Scientist: This site on bacterioferritin from Bacteroidales is a helical surface where hydrophobic side chains lie among charged ones. How does a minibinder cover the former while satisfying the latter? Here are the sequences.

Target: MDKQKSIEALQFFITNLNAQSFQHKLQAKIFGSMGYKKLEAKYLEHSEEEQGFVNQFIDRMLELGGELKQEAVSAQTLFQDPVEYLKADNKVSVEGIELLRKCIDGIKDDLTTFDMMKEYLKDEEKDMYWTEEQLGLIEVIGLKHWIIKTAI

Starting binder: EELKEFTRFYKKFNRKYSKKVQEVIDKIFDKLKDAFKEKDDKKKVEKMKDIVDKIMSSMGPGEMSEDRADFILDFIMDIIKKVLKEIRKKKRKK

Computed backbone of the complex, before any changes:
């Protein structure tokens, strides 16, 4: 088992998923301040789920004897327009899934970490499908009706 | 498969509403059947947009109330989500 590849993967996702989780929380609060209470609730829930995975990755890192790092991240974009955010959030999910698949392939000998990353992959796919569904709904029923039915 | 889901929703929906609203639902059901026969994903989406337009155009004095149109849209949204899911599944199999 190559512990070093697992440690590198875990650190990468600890850093980036924690940043993504906070971005979702900030975005949730922005939407809530605009009166979009359902969007607020959805993205707060999303943020909490991501923190759950971050905690699991941290625990696994320490089990493997890895040294945790608090790494710098670049500034994250925030949005007032829910349609533009859905597009940006979908792009992050699509790119993150591609990277995660490559990463998982490199750590398959560490079955415990591999299983954790697979569970995270399933959650990220669910989130990607959700953003795609929302964008498709907006196309079919229009922005006004989508806001009334889904956002408020 | 999709037709069975639409038939089930149609029966449930008709049992809850007046005759005038049922006539609008019948027209919407026919449009849904036509949309499900459509194999081009882009055209299928356009037919779904036409269904939503039909629901909205049926509102007004002496017509379907805003509350009833809203309720009909709720049921149709579940069907739209299923259609979008099937379109997405086709893209993923490439």
């Amino acid at each position: 088992m190559d512990k070093q590849k697992s440690i590198e993967a875990l650190q990468f996702f600890i850093t980036n998923l924690n940043a993504q989780s906070f971005q979702h929380k900030l975005q949730a609060k922005i939407f809530g301040s605009m009166g979009y209470k359902k969007l607020e609730a959805k993205y707060l829930e999303h943020s909490e789920e991501e923190q759950g995975f971050v905690n699991q990755f941290i625990d696994r890192m320490l089990e493997l004897g890895g040294e945790l790092k608090q790494e710098a991240v670049s500034a994250q974009t925030l949005f007032q327009d829910p349609v533009e955010y859905l597009k940006a959030d979908n792009k992050v999910s699509v790119e993150g899934i591609e990277l995660l698949r490559k990463c998982i392939d490199g750590i398959k000998d560490d079955l415990t970490t591999f299983d954790m990353m697979k569970e995270y992959l399933k959650d990220e796919e669910k989130d990607m499908y959700w953003t795609e569904e929302q964008l498709g709904l907006i196309e079919v029923i229009g922005l006004k009706h989508w806001i009334i039915k889904t956002a408020i | 498969e999709e037709l069975k889901e639409f038939t089930r929703f149609y029966k449930k929906f008709n049992r809850k509403y007046s005759k005038k609203v049922q006539e609008v639902i019948d027209k919407i059901f026919d449009k849904l059947k036509d949309a499900f026969k459509e194999k081009d994903d882009k055209k299928k989406v356009e037919k779904m947009k036409d269904i939503v337009d039909k629901i909205m155009s049926s509102m007004g004095p002496g017509e379907m109330s805003e509350d009833r149109a809203d309720f009909i849209l709720d049921f149709i949204m579940d069907i739209i989500k299923k259609v979008l899911k099937e379109i997405r599944k086709k893209k993923r199999k490439k």

Colleague: Its third and fourth helices face the target's L137, V140 and I141, which are bordered by glutamates, Y129, H145 and K149. Residues numbered above 100 are always the target's, and the rest are the binder's. All structures and effects here are computed, with no experimental measurement behind them.

Scientist: What does I80→T, in helix 4, do to the starting design?

Colleague: Predicted binding is much stronger. Threonine rests against the target's L137 and V140, just as isoleucine does, so the contacts alone don't explain the gain. A smaller, more polar side chain may simply fit better here. This design becomes the reference.

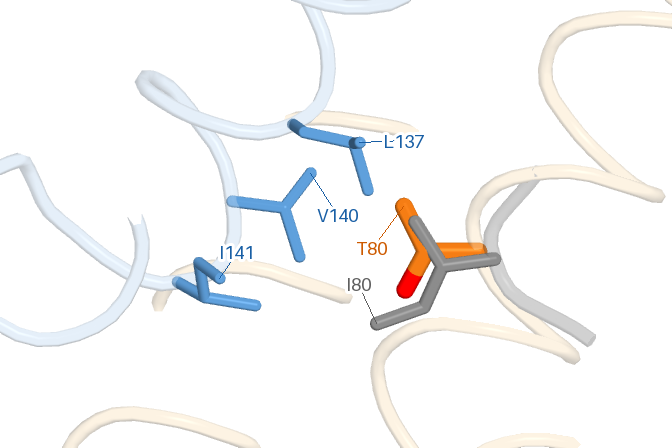
I80→T beside the target's L137, V140 and I141, with the old side chain gray, the new one orange and target residues blue. Here and below, any dashes link polar atoms that lie close in one sampled model; the text goes by what most predictions agree on, which may be fewer bonds.

Scientist: How about M48→L, M56→D, E63→L and K91→R together?

Colleague: Predicted affinity increases. In helix 3, D56 keeps methionine's contact with H145 and adds a hydrogen bond, while R91 in helix 4 forms a salt bridge to E132 that lysine lacks. L48 only grazes V140, and loop residue 63 stays clear of the target. The new polar pairings plausibly help, though neither is isolated. All four edits carry forward.

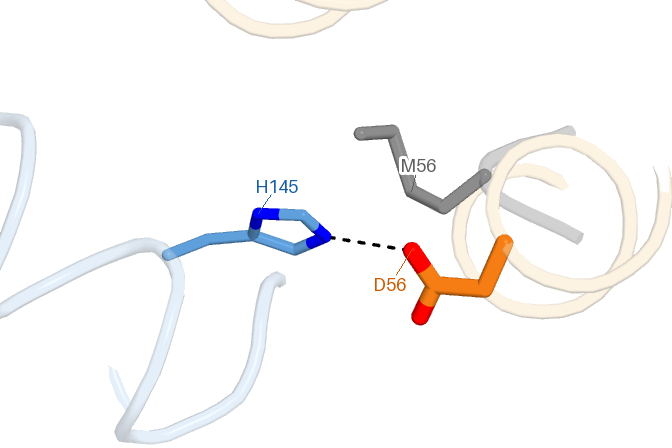
M56→D next to the target's H145.

Scientist: And M77→F with K81→L, both in helix 4?

Colleague: Predicted binding is essentially unchanged. F77 keeps L137 and K149 but loses I141, and L81 touches E133 and L137 as lysine does. The binder's L73 and I76 pick up I141, and its salt bridge to K149 passes from D70 to D78. These exchanges may cancel out. The reference stays.

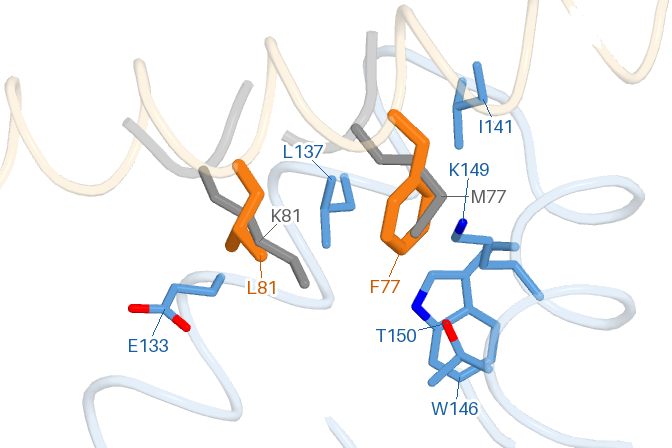
M77→F and K81→L among target residues including E133, L137, I141 and K149.

Scientist: What happens with D70→S, L73→I and R92→N, along that same helix?

Colleague: The design is predicted to bind more tightly. Where leucine meets only H145, I73 also reaches I141 and K149. S70 replaces the salt bridge to K149 with a hydrogen bond and preserves the backbone hydrogen bond. N92 bonds to Y129, as arginine does. Broader packing at 73 could explain the gain, but the three edits share the credit. This is the new reference.

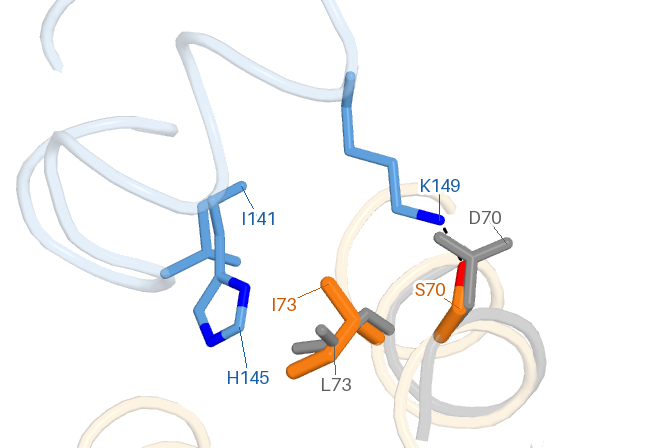
L73→I and D70→S with the target's I141, H145 and K149.

Scientist: Suppose we take S70→A and I76→A?

Colleague: Predicted binding is reduced. Lacking a hydroxyl, A70 holds K149 through the backbone hydrogen bond alone. A76, also in helix 4, gives up isoleucine's light touch on V140 and I141. Either loss could matter, so both original residues stay.

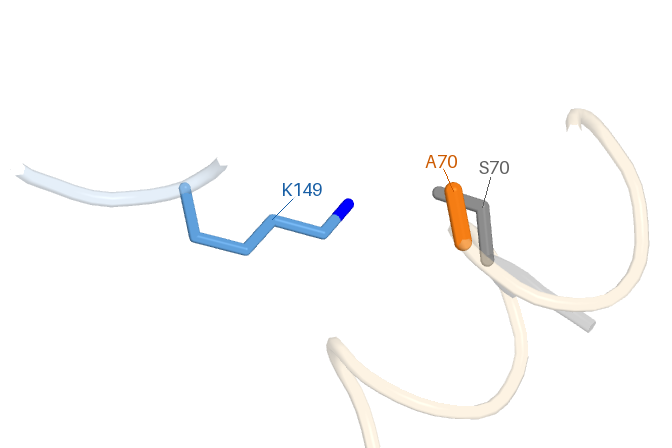
S70→A beside the target's K149.

Scientist: What about E1→G, K16→N, K42→N and T80→S?

Colleague: Predicted affinity holds about level. Positions 1, 16 and 42 have no lasting contact with the target, before or after. S80 retains V140 but releases L137, which the binder's L84 takes up. Threonine's methyl group therefore seems dispensable, but the reference stands.

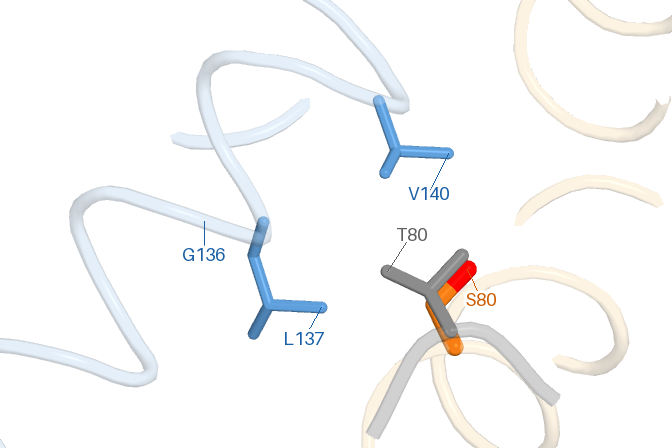
T80→S near the target's G136, L137 and V140.

Scientist: How does the combination D56→Q, T80→V, R88→V and N92→L fare?

Colleague: It is predicted to bind far more weakly, and is set aside. Q56 still hydrogen-bonds to H145, though without aspartate's charge. V80 touches the same residues as threonine, with a methyl replacing the hydroxyl. At the end of helix 4, V88 keeps Y129 and adds E132, while L92 exchanges a hydrogen bond to Y129 for packing against it and M128. Lost polarity may outweigh the added contact, but no single edit can be blamed.

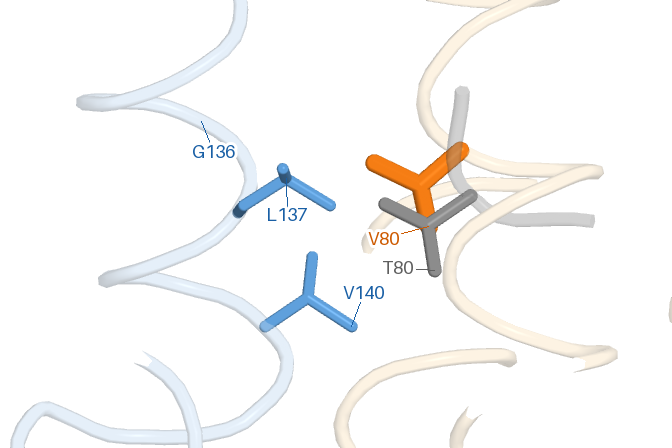
T80→V near the target's G136, L137 and V140.

Scientist: And V45→A paired with T80→S?

Colleague: Predicted binding is about the same. Position 45, in helix 3, only brushes V140 with either side chain. Once more S80 lets go of L137 and the binder's L84 covers it, supporting the idea that serine can stand in for threonine. Neither edit is kept.

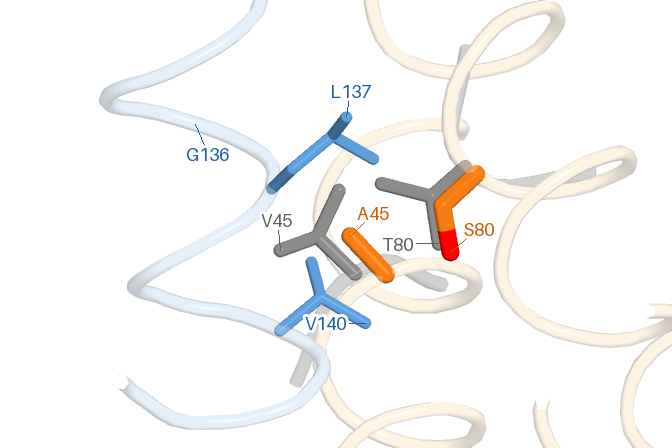
T80→S and V45→A with the target's G136, L137 and V140.

Scientist: What comes of S70→E, I73→N and T80→L?

Colleague: Predicted affinity decreases sharply. E70 loses both hydrogen bonds to K149 and merely skims H145 and I148. N73 retains only H145, abandoning I141 and K149, and L80 loses L137 despite its greater bulk. Coverage of the hydrophobic patch and the hold on the lysine both suffer, which probably accounts for the drop. The reference remains.

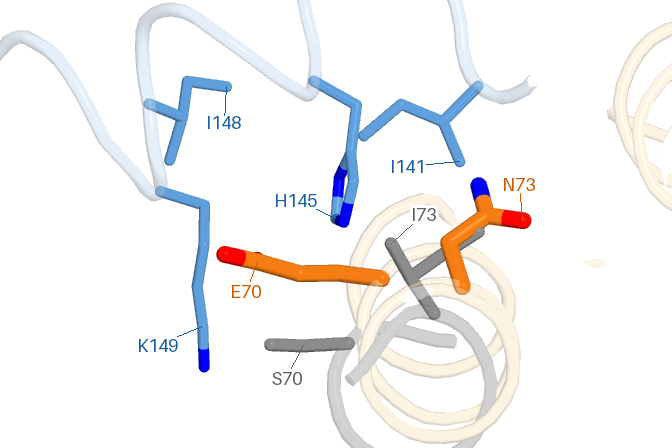
I73→N and S70→E with the target's I141, H145, I148 and K149.

Scientist: Does E1→G do anything by itself?

Colleague: Predicted binding is effectively unaltered. Neither residue at the binder's N-terminus engages the target, so removing that charge leaves the interface as it is. The edit isn't retained.

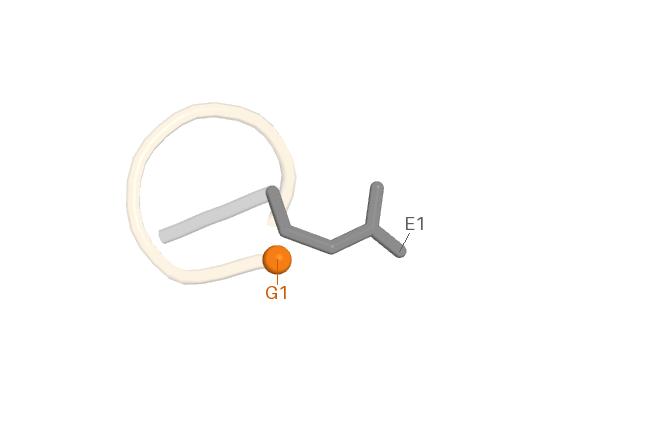
E1→G, with no target residue near enough to draw.

Scientist: What about D56→V and K81→H?

Colleague: Together they are predicted to diminish binding. Valine's side chain cannot hydrogen-bond to H145 and hardly reaches it. Histidine makes only glancing contact with E133 and L137, where lysine's long chain lies against both. A new salt bridge from the binder's R88 to E133 apparently fails to compensate, and the reference is unchanged.

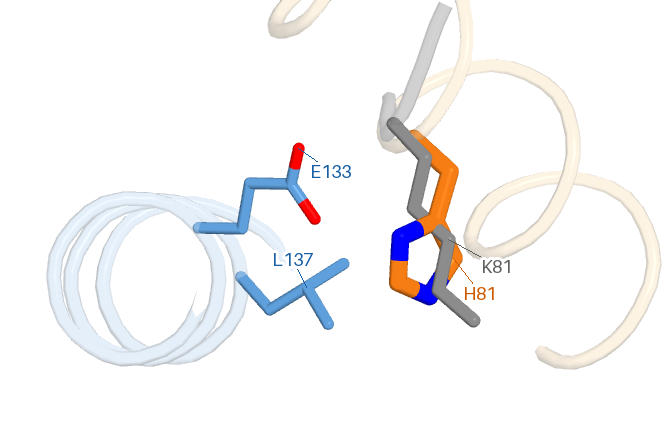
K81→H beside the target's E133 and L137.

Scientist: Consider K49→G, D56→Q, S70→G and D74→R.

Colleague: Predicted binding is much weaker. R74 puts a positive charge beside K149, where aspartate forms a salt bridge, and G70 keeps only the backbone bond to that lysine. G49 nearly loses V140, while Q56 keeps the hydrogen bond to H145 without the packing. Repulsion is a likely contributor, and glycines can also loosen helices. None of these carries forward.

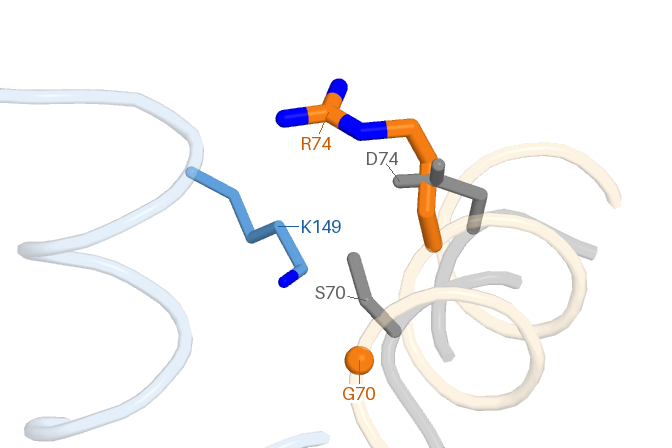
D74→R and S70→G around the target's K149.

Scientist: And L48→F alone, in helix 3?

Colleague: Predicted affinity shows no real change. The ring only grazes V140, as leucine does, and the binder's I73 slips off K149. Extra bulk seems to buy nothing at this edge, so leucine stays.

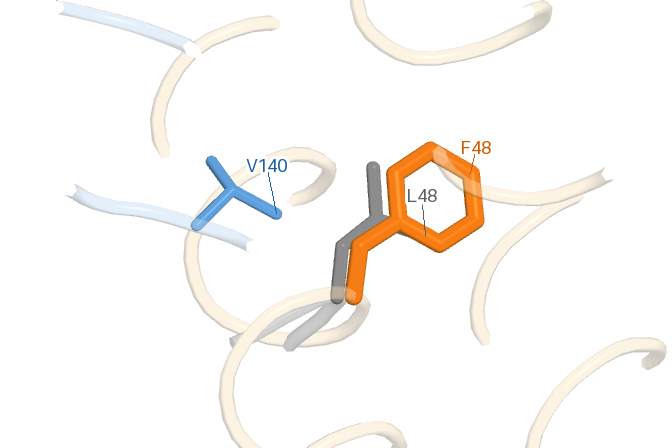
L48→F near the target's V140.

Scientist: What do F36→K in helix 2 and P61→A in helix 3 do?

Colleague: Predicted binding is improved. Neither position contacts the target consistently, before or after, although the binder's K49 now reaches E139 and its L84 reaches E133. The effect is presumably indirect, perhaps through the binder's fold, since alanine suits a helix better than proline. This becomes the reference.

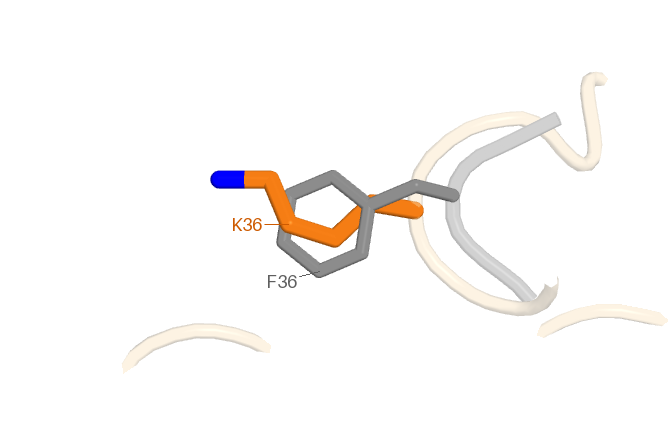
F36→K, with no target residue close enough to show.

Scientist: How about L48→K, K49→R, S70→E and R91→F?

Colleague: Predicted affinity falls steeply. R49 only skims the stretch from I138 to G142, losing lysine's packing and its salt bridge to E139. F91 forfeits the bridge to E132, and the binder's T80 loses V140. K48 does settle against V140, and E70 forms a salt bridge to K149 this time, but these apparently cannot offset the losses. The reference holds.

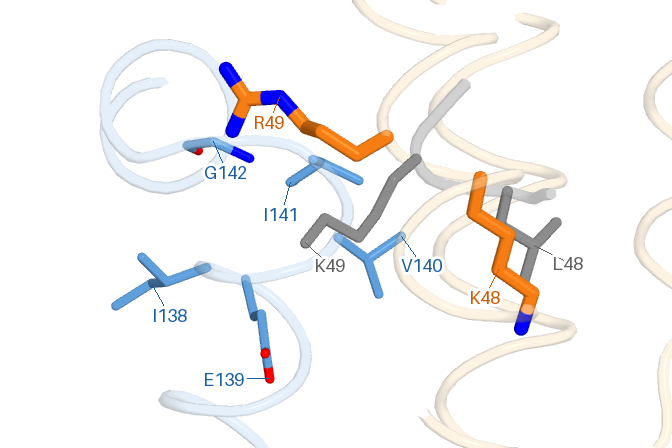
K49→R and L48→K facing the target's I138, E139, V140, I141 and G142.

Scientist: Which design is best overall, then?

Colleague: The one carrying I80→T, M48→L, M56→D, E63→L, K91→R, D70→S, L73→I, R92→N, F36→K and P61→A. It is predicted to bind far more tightly than the start, with a confidently modelled interface.

Final binder: EELKEFTRFYKKFNRKYSKKVQEVIDKIFDKLKDAKKEKDDKKKVEKLKDIVDKIDSSMGAGLMSEDRASFIIDFIMDITKKVLKEIRKKRNKK

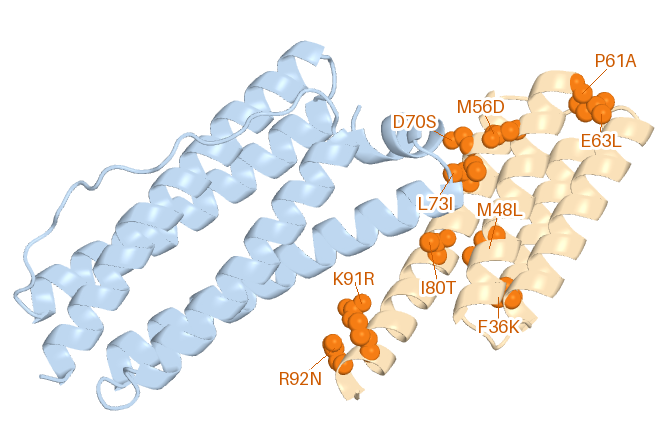
The whole final complex, with the target pale blue, the binder pale orange and side chains that differ from the start as orange spheres.

Scientist: So what does this target want from a binder?

Colleague: The predictions favor hydrophobic cover for the target's L137 and I141 from binder V52, I73 and M77, with L84 over G136 and a small hydroxyl-bearing residue at 80 against V140. Around that, they favor matched polar partners: D56 for H145, S70 and D74 for K149, K49 for E139, R91 for E132 and N92 for Y129, with the long chains of K81 and R88 lying on E133 and Y129.

They disfavor larger or wholly hydrophobic residues at 80, a polar residue at 73, glutamate at 70, positive charge at 74 and stripping away the polar partners. Most of these preferences are inferred from combined edits, and the clearest single one is threonine over isoleucine at 80.